The target is Group-specific protein from Bacillus: MSLKRKSESLNDLKSVIMFFIKDVKTDLFITTKGKKLYRANAYECKSEGLLCQVGDIDGGKTVLVEYPDIKRIEDKIEGIVYYEINE

The starting antibody Fv, numbered sequentially along each chain, is: VH: QVQLVQSGAEVKKPGASVKVSCKASGYTFTNYYIEWVRQAPRQGLEWMGEIIPYKGKTRLNQKFKDRVTMTRDTSTSTVYMELSSLRSEDTAVYYCARRDSRYGLAYWGQGTLVTVSS VL: DIVMTQTPLSLSVTPGQPASISCRSSQSLLFSDDFSFLYWYLHKPGQPPQLLIYEASNRLSGVPDRFSGSGSGTDFTLKISRVEAEDVGVYYCMQIKQLPFTFGGGTKVEIK

Here is the predicted structure of the unmutated complex.
Amino acid sequence: MSLKRKSESLNDLKSVIMFFIKDVKTDLFITTKGKKLYRANAYECKSEGLLCQVGDIDGGKTVLVEYPDIKRIEDKIEGIVYYEINE
Amino acid sequence: QVQLVQSGAEVKKPGASVKVSCKASGYTFTNYYIEWVRQAPRQGLEWMGEIIPYKGKTRLNQKFKDRVTMTRDTSTSTVYMELSSLRSEDTAVYYCARRDSRYGLAYWGQGTLVTVSS
Amino acid sequence: DIVMTQTPLSLSVTPGQPASISCRSSQSLLFSDDFSFLYWYLHKPGQPPQLLIYEASNRLSGVPDRFSGSGSGTDFTLKISRVEAEDVGVYYCMQIKQLPFTFGGGTKVEIK
């Protein structure tokens, strides 16, 4: 199932975080406006962004992906798009 | 160092159940899916399902959905796979493995032989 | 379900000679034209499967450079440039693009 959301509003992203994302914790693909892809095994929802544990054989690398930079958030395995801005 | 250590070999009769454990160490247990894969004698590898320890959500191969249960205990960093209503064709080596979003299944447990015989 | 088809079923190889194993998926394994969710494993008796190649073409650290993976989308190849005795075992391709995750049927490599 795919949940598509076209938005330019940070408030829309915060709503998606609150209702769909904050309790998932794992297994997200996050695409930024700068076209970077973060493949998060896990993440924490911080006030300024998602603190992601990204794919790494040793499991130690984290990256903060700030909310204004986010273009798309999806669960690739379930086929759900939680958030995507309109280009 | 990432390590997955499984419980020892089991011999079971048809109709019984088996519960295999997989204890994880060397990483944040709740952050990664654990996959279960088995191999019967002279057969290929078969994915059985996965569990995310954070909230215990599971995704199961439909072939096993009625007979397999996966659980975890976060206090001991251990996942469990229980297969019920055992048949002789369930004789296999059962593996746990950690899934990484980039590297796939790079870390595996040592395997647990389950033998189902009369 | 994505069906993974490997050929050949077995290879008997003279030491030092090359080997090539094909894996074909019933659906594309690409993510956004970036990488393929295709993984190669070697399974030796008495050991768990060993990851060799991730994302179709990337060799895992510690895997000898005689192993190489290629292909994209639906057609993939694992090559061993010079087969050694330690390379004996059954090779599997695996996809993790979608559930259920599936393996190829395996290719047994042995020395003649």
């Amino acid at each position: 199932m795919s949940l598509k959301r076209k938005s330019e509003s940070l408030n829309d992203l915060k709503s998606v975080i609150m209702f769909f994302i904050k309790d998932v914790k794992t297994d997200l693909f996050i695409t930024t406006k700068g076209k970077k892809l973060y493949r998060a095994n896990a993440y924490e929802c911080k006030s300024e962004g998602l603190l992601c544990q990204v794919g790494d054989i040793d499991g130690g690398k984290t990256v903060l992906v700030e909310y204004p930079d986010i273009k798309r958030i999806e669960d690739k395995i379930e086929g759900i798009v939680y958030y995507e801005i309109n280009e | 160092q990432v390590q997955l250590v499984q419980s020892g070999a089991e011999v079971k009769k048809p109709g019984a159940s088996v519960k295999v454990s997989c204890k994880a160490s060397g990483y944040t247990f709740t952050n990664y899916y654990i996959e279960w894969v088995r191999q019967a004698p002279r057969q290929g590898l078969e994915w059985m399902g996965e569990i995310i320890p954070y909230k215990g959500k599971t995704r199961l191969n439909q072939k096993f959905k009625d007979r397999v249960t996966m659980t975890r205990d976060t206090s001991t960093s251990t996942v469990y796979m229980e297969l019920s209503s055992l048949r002789s064709e369930d004789t296999a080596v059962y593996y746990c493995a950690r899934r990484d979003s980039r590297y796939g299944l790079a870390y595996w447990g040592q395997g647990t032989l389950v033998t189902v015989s009369s | 379900d994505i069906v993974m088809t490997q050929t050949p079923l077995s290879l008997s190889v003279t030491p030092g000679q090359p080997a090539s194993i094909s894996c074909r998926s019933s659906q594309s394994l690409l993510f956004s034209d970036d990488f393929s969710f295709l993984y190669w494993y070697l399974h030796k008796p008495g050991q768990p499967p060993q990851l060799l190649i991730y994302e179709a073409s990337n060799r895992l650290s510690g895997v000898p450079d005689r192993f190489s993976g290629s292909g994209s989308g639906t057609d993939f190849t694992l090559k061993i440039s010079r087969v050694e005795a330690e390379d004996v075992g059954v090779y599997y391709c695996m996809q993790i693009k979608q559930l259920p995750f599936t393996f190829g049927g395996g290719t047994k490599v042995e020395i003649k």

All structures and binding effects here come from computation, not measurement.

Round 1 changes heavy-chain Ala106 to Lys and light-chain Phe35 to Leu, and comes out far behind the starting design in the prediction. Originally, Ala106 sits against target Ile57 and Phe35 against target Arg39. The variant cannot be placed reliably on the target. A long, charged side chain beside isoleucine could be responsible, as could losing the ring against arginine.

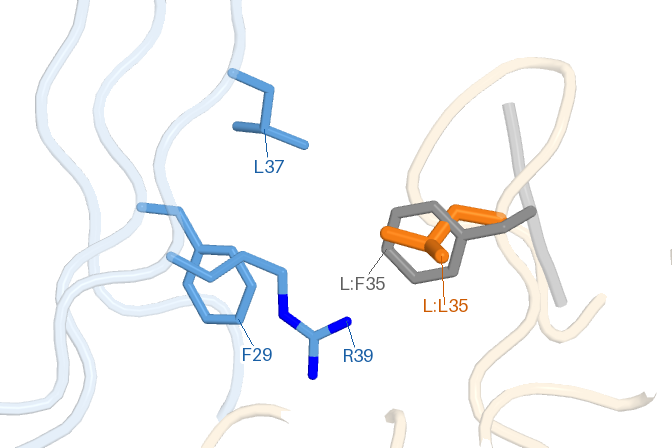
Light-chain Phe35 to Leu, with the old side chain gray, the new one orange, and target Phe29, Leu37 and Arg39 blue. In every panel, a dashed line is a polar contact in that particular model; the text follows the consensus of the predictions, so the two can differ.

Round 2 tries light-chain Phe31 to Tyr in CDR-L1, which is superior by the score and joins the parent sequence. Phenylalanine touches target Phe29, Leu37, Glu74 and Lys76. Tyrosine keeps the hydrophobic contacts with Phe29 and Leu37 and hydrogen-bonds to Glu74. Its hydroxyl probably suits a spot where a greasy patch meets a carboxylate.

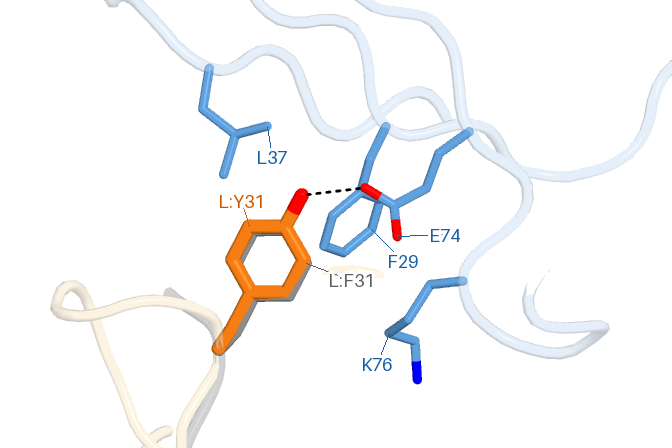
Light-chain Phe31 to Tyr beside target Phe29, Leu37, Glu74 and Lys76.

In round 3, heavy-chain Ser101 to Gly in CDR-H3 comes out behind and is dropped. Serine lies against target Arg39 and hydrogen-bonds to its backbone and to target Asn41. Glycine retains only a bond from its own backbone to Asn41, and neighboring heavy-chain Asp100 loses its bond to the backbone of target Asp56. Lost bonds and a floppier loop may both contribute.

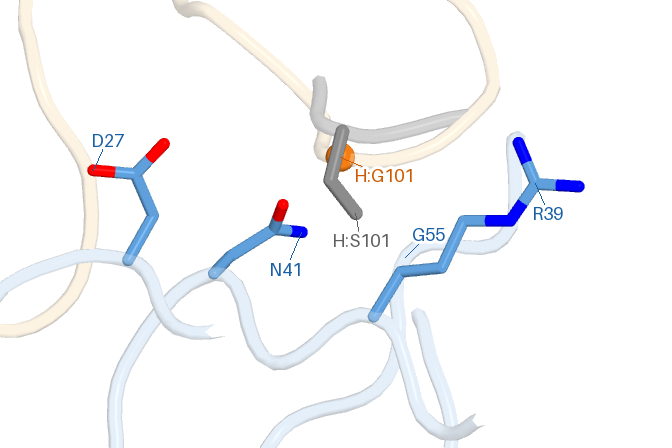
Heavy-chain Ser101 to Gly near target Arg39 and Asn41.

Round 4 combines heavy-chain Ser101 to Gly with light-chain Leu99 to Tyr. The pair is far inferior by the score, so neither stays. In the parent sequence, Leu99 of CDR-L3 rests on target Ile77, but the variant yields no dependable complex. Since glycine alone costs less, the bulkier tyrosine probably adds to the damage.

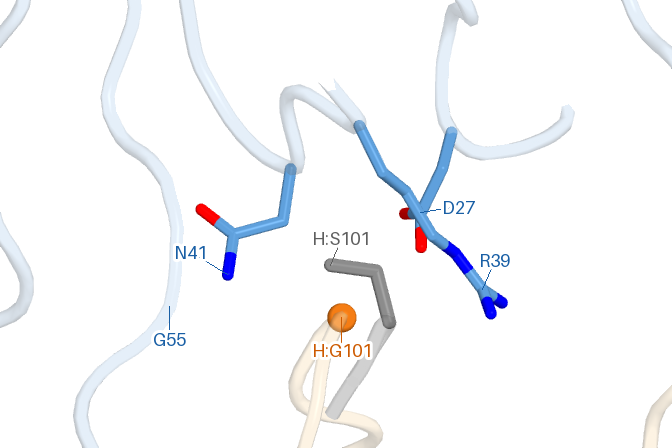
Heavy-chain Ser101 to Gly with target Asp27, Arg39, Asn41 and Gly55.

Round 5 reverts light-chain Tyr31 to Phe and changes light-chain Phe37 to Leu, landing far behind in the prediction, and both are discarded. The reversion removes the hydrogen bond to target Glu74. The new leucine still reaches target Lys76 but loses the ring's contact with target Phe29. The setback exceeds simply undoing round 2, suggesting that this second aromatic matters too.

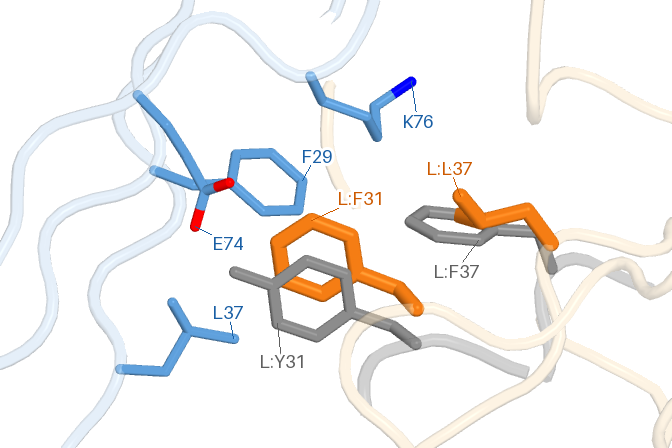
Light-chain Tyr31 to Phe and Phe37 to Leu beside target Phe29, Leu37, Glu74 and Lys76.

Heavy-chain Tyr103 to Arg, in round 6, is far inferior by the score and is not kept. Either residue lies against target Asp56 and Ile57, and arginine forms no salt bridge with the aspartate. Nearby, heavy-chain Arg98 and Asp100 lose hydrogen bonds to target Ile57 and Asn41, respectively. The ring may help seat CDR-H3 in a way that a flexible cation cannot.

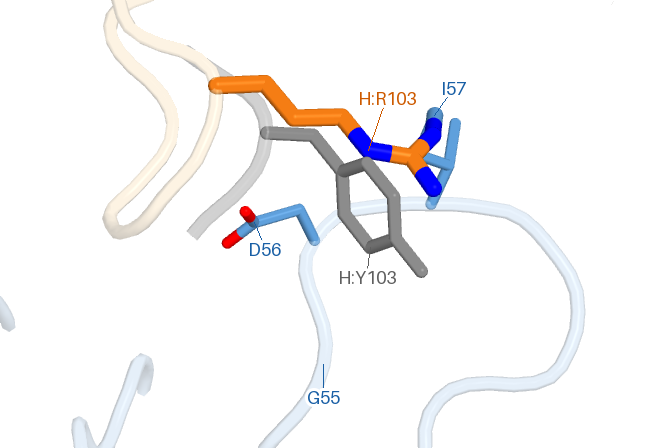
Heavy-chain Tyr103 to Arg against target Gly55, Asp56 and Ile57.

Round 7 takes light-chain Tyr31 to Trp and comes out behind, so tyrosine stays. Tryptophan touches target Phe29 and Lys76 but gives up target Leu37 and the hydrogen bond to target Glu74. A larger ring apparently does not make up for a well-placed hydroxyl.

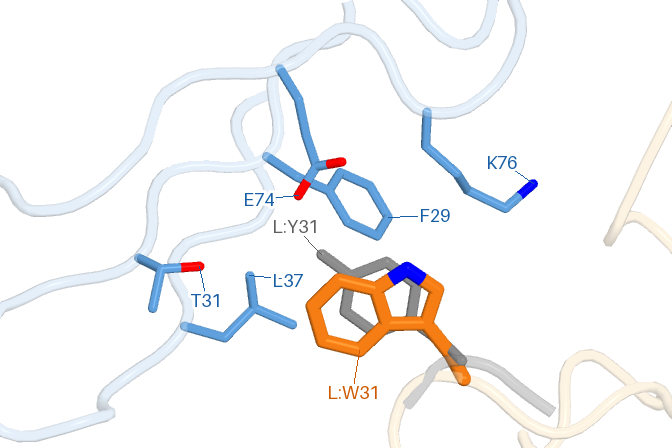
Light-chain Tyr31 to Trp among target Phe29, Leu37, Glu74 and Lys76.

Round 8 pairs heavy-chain Asn31 to Asp with heavy-chain Asp100 to Arg. The prediction puts it far behind, leaving the parent sequence unchanged. Beforehand, Asn31 touches target Ala42 and hydrogen-bonds to target Gln53, while Asp100 bonds to target Asn41 and the backbone of target Asp56. Afterward there is no trustworthy arrangement to inspect. Both substitutions alter charge at polar contacts, and either could be disruptive.

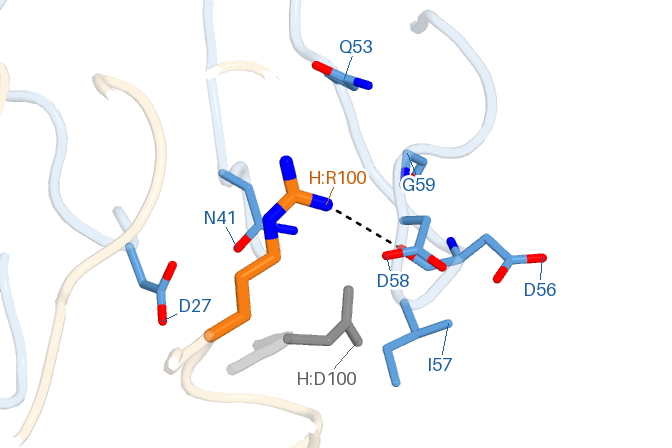
Heavy-chain Asp100 to Arg near target Asn41, Gln53 and Asp56.

Round 9 makes heavy-chain Arg102 to Lys and light-chain Glu55 to Asp. It comes out ahead, and both are carried forward. Arg102 holds its positive charge close to target Arg39, whereas lysine keeps contact with target Arg39 and Gly55 without that close approach. In CDR-L2, the shorter Asp55 preserves the salt bridge to Arg39, and heavy-chain Ser101 gains a backbone hydrogen bond to the same residue. Reduced repulsion is a plausible reason, although neither substitution is tested alone.

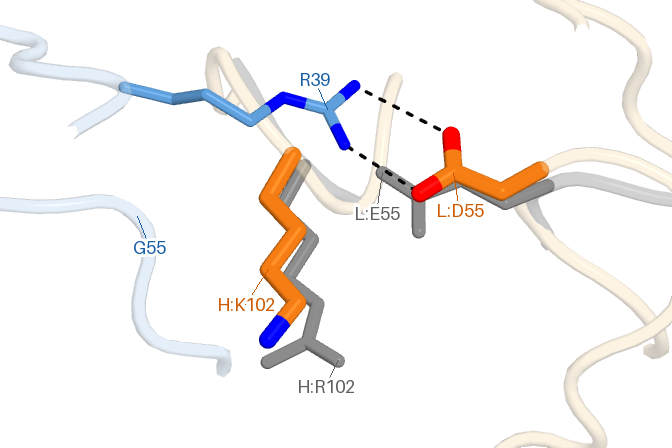
Heavy-chain Arg102 to Lys and light-chain Glu55 to Asp around target Arg39 and Gly55.

With heavy-chain Lys102 to Trp, round 10 is far inferior by the score, and lysine remains. Lysine fits alongside target Arg39 and Gly55, while the tryptophan variant has no well-defined binding mode. A broad, rigid ring may not fit where the flexible lysine and arginine do.

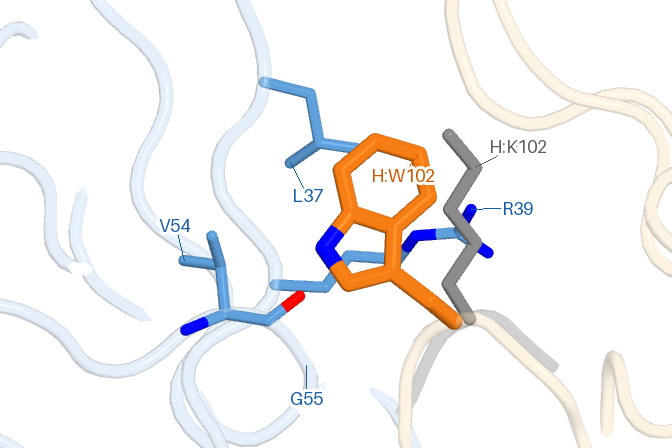
Heavy-chain Lys102 to Trp near target Leu37, Arg39, Val54 and Gly55.

Round 11 introduces heavy-chain Ser101 to Arg and light-chain Phe35 to Arg, falls far behind in the prediction, and is set aside. Both original residues touch target Arg39, with serine also bonding to target Asn41 and phenylalanine touching target Leu37. The new contacts cannot be assigned with confidence, but crowding and repulsion around Arg39 are likely problems.

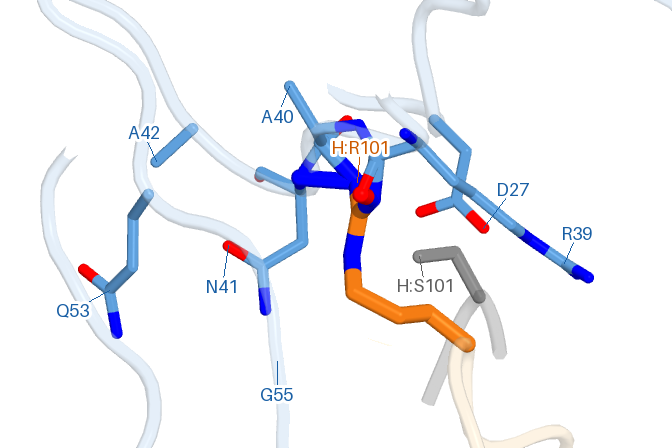
Heavy-chain Ser101 to Arg beside target Arg39, Ala40 and Asn41.

In round 12, heavy-chain Tyr54 to Ile in CDR-H2 comes out about level, and the parent sequence keeps tyrosine. Both side chains lean on target Lys25, so this contact may not need a ring. Elsewhere, heavy-chain Arg59 loses its packing against target Glu78 and heavy-chain Arg98 its bond to target Ile57, at no evident cost.

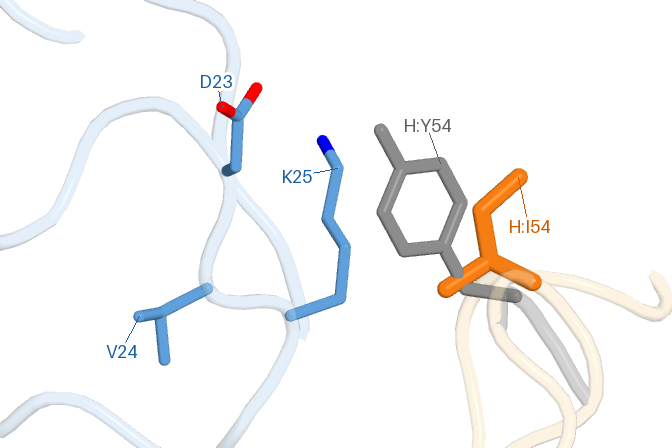
Heavy-chain Tyr54 to Ile next to target Asp23, Val24 and Lys25.

Round 13 changes heavy-chain Tyr32 to Trp and heavy-chain Ile52 to Tyr. Superior by the score, it becomes the parent sequence. In CDR-H1, Trp32 still covers target Asn41 and Gln53, though the hydrogen bond to Gln53 goes. In CDR-H2, Ile52 only grazes target Lys25, whereas Tyr52 lies against target Lys25 and Thr26 and bonds to the backbone of Asn41. Heavy-chain Tyr33 also gains a bond to Thr26, while heavy-chain Arg98, Asp100 and Ser101 give up hydrogen bonds. Fuller packing seems to outweigh those losses, with the credit belonging to the pair.

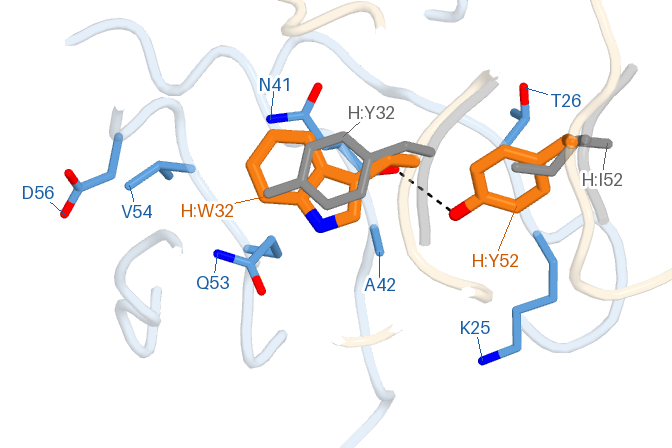
Heavy-chain Tyr32 to Trp and Ile52 to Tyr with target Lys25, Thr26, Asn41 and Gln53.

Round 14 tries heavy-chain Trp32 to Tyr with heavy-chain Tyr52 to Leu, which comes out behind and is not adopted. Tyr32 recovers its hydrogen bond to target Gln53, and some CDR-H3 bonds return. Leu52, however, only brushes target Lys25 and Thr26 and has no hydroxyl for the backbone of target Asn41. That fits a useful role for Tyr52, but again both positions change together.

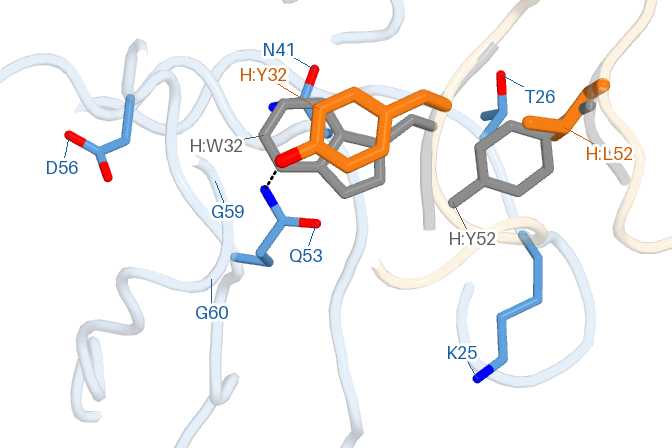
Heavy-chain Trp32 to Tyr and Tyr52 to Leu with target Lys25, Thr26, Asn41 and Gln53.

Light-chain Tyr39 to Glu, in round 15, is far inferior by the score, so tyrosine is retained. This CDR-L1 tyrosine hydrogen-bonds to target Arg39. Glutamate could in principle form a salt bridge, yet no credible complex emerges to explain the result. It may be too short, or the ring may support the surrounding loops.

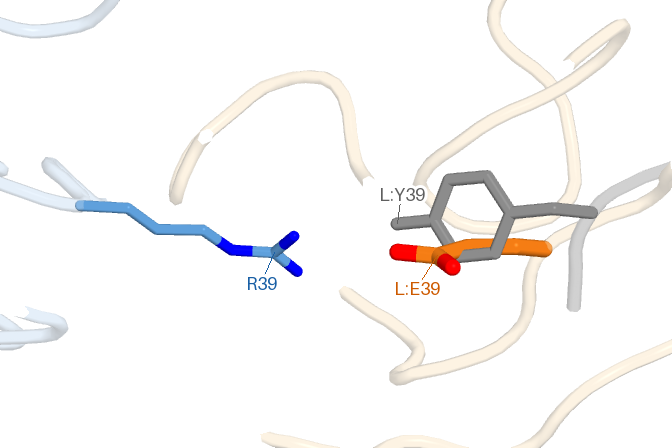
Light-chain Tyr39 to Glu beside target Arg39.

The best design overall is the one from round 13, far ahead of the start in the prediction and with a confidently modelled interface. It carries heavy-chain Tyr32 to Trp, Ile52 to Tyr and Arg102 to Lys, plus light-chain Phe31 to Tyr and Glu55 to Asp.

Its sequence is: VH: QVQLVQSGAEVKKPGASVKVSCKASGYTFTNWYIEWVRQAPRQGLEWMGEIYPYKGKTRLNQKFKDRVTMTRDTSTSTVYMELSSLRSEDTAVYYCARRDSKYGLAYWGQGTLVTVSS VL: DIVMTQTPLSLSVTPGQPASISCRSSQSLLYSDDFSFLYWYLHKPGQPPQLLIYDASNRLSGVPDRFSGSGSGTDFTLKISRVEAEDVGVYYCMQIKQLPFTFGGGTKVEIK

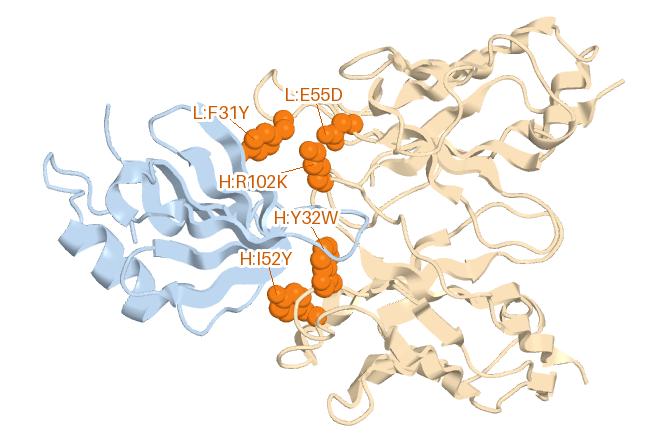
The whole final complex, with the target pale blue, the binder pale orange and side chains that differ from the start as orange spheres.

Against this target, the predictions favor light-chain aromatics over target Phe29 and Leu37, especially light-chain Phe37 and a Tyr31 whose hydroxyl reaches target Glu74. Around target Arg39, they favor light-chain Phe35 and Tyr39, a small, polar heavy-chain Ser101, and heavy-chain Lys102 paired with light-chain Asp55. Heavy-chain Trp32 and Tyr52 together cover target Lys25, Thr26, Asn41 and Gln53, while heavy-chain Tyr103 and light-chain Leu99 supply nonpolar surface for target Ile57 and Ile77, respectively. Heavy-chain Lys57, Arg59 and Arg99 form modelled salt bridges to the target's acidic residues, though no round varies them, and heavy-chain position 54 accepts either tyrosine or isoleucine.

The predictions argue against adding positive charge or bulk near target Arg39, introducing new basic residues along CDR-H3, stripping the side chain from heavy-chain Ser101, and trading the CDR-L1 rings for smaller or charged residues.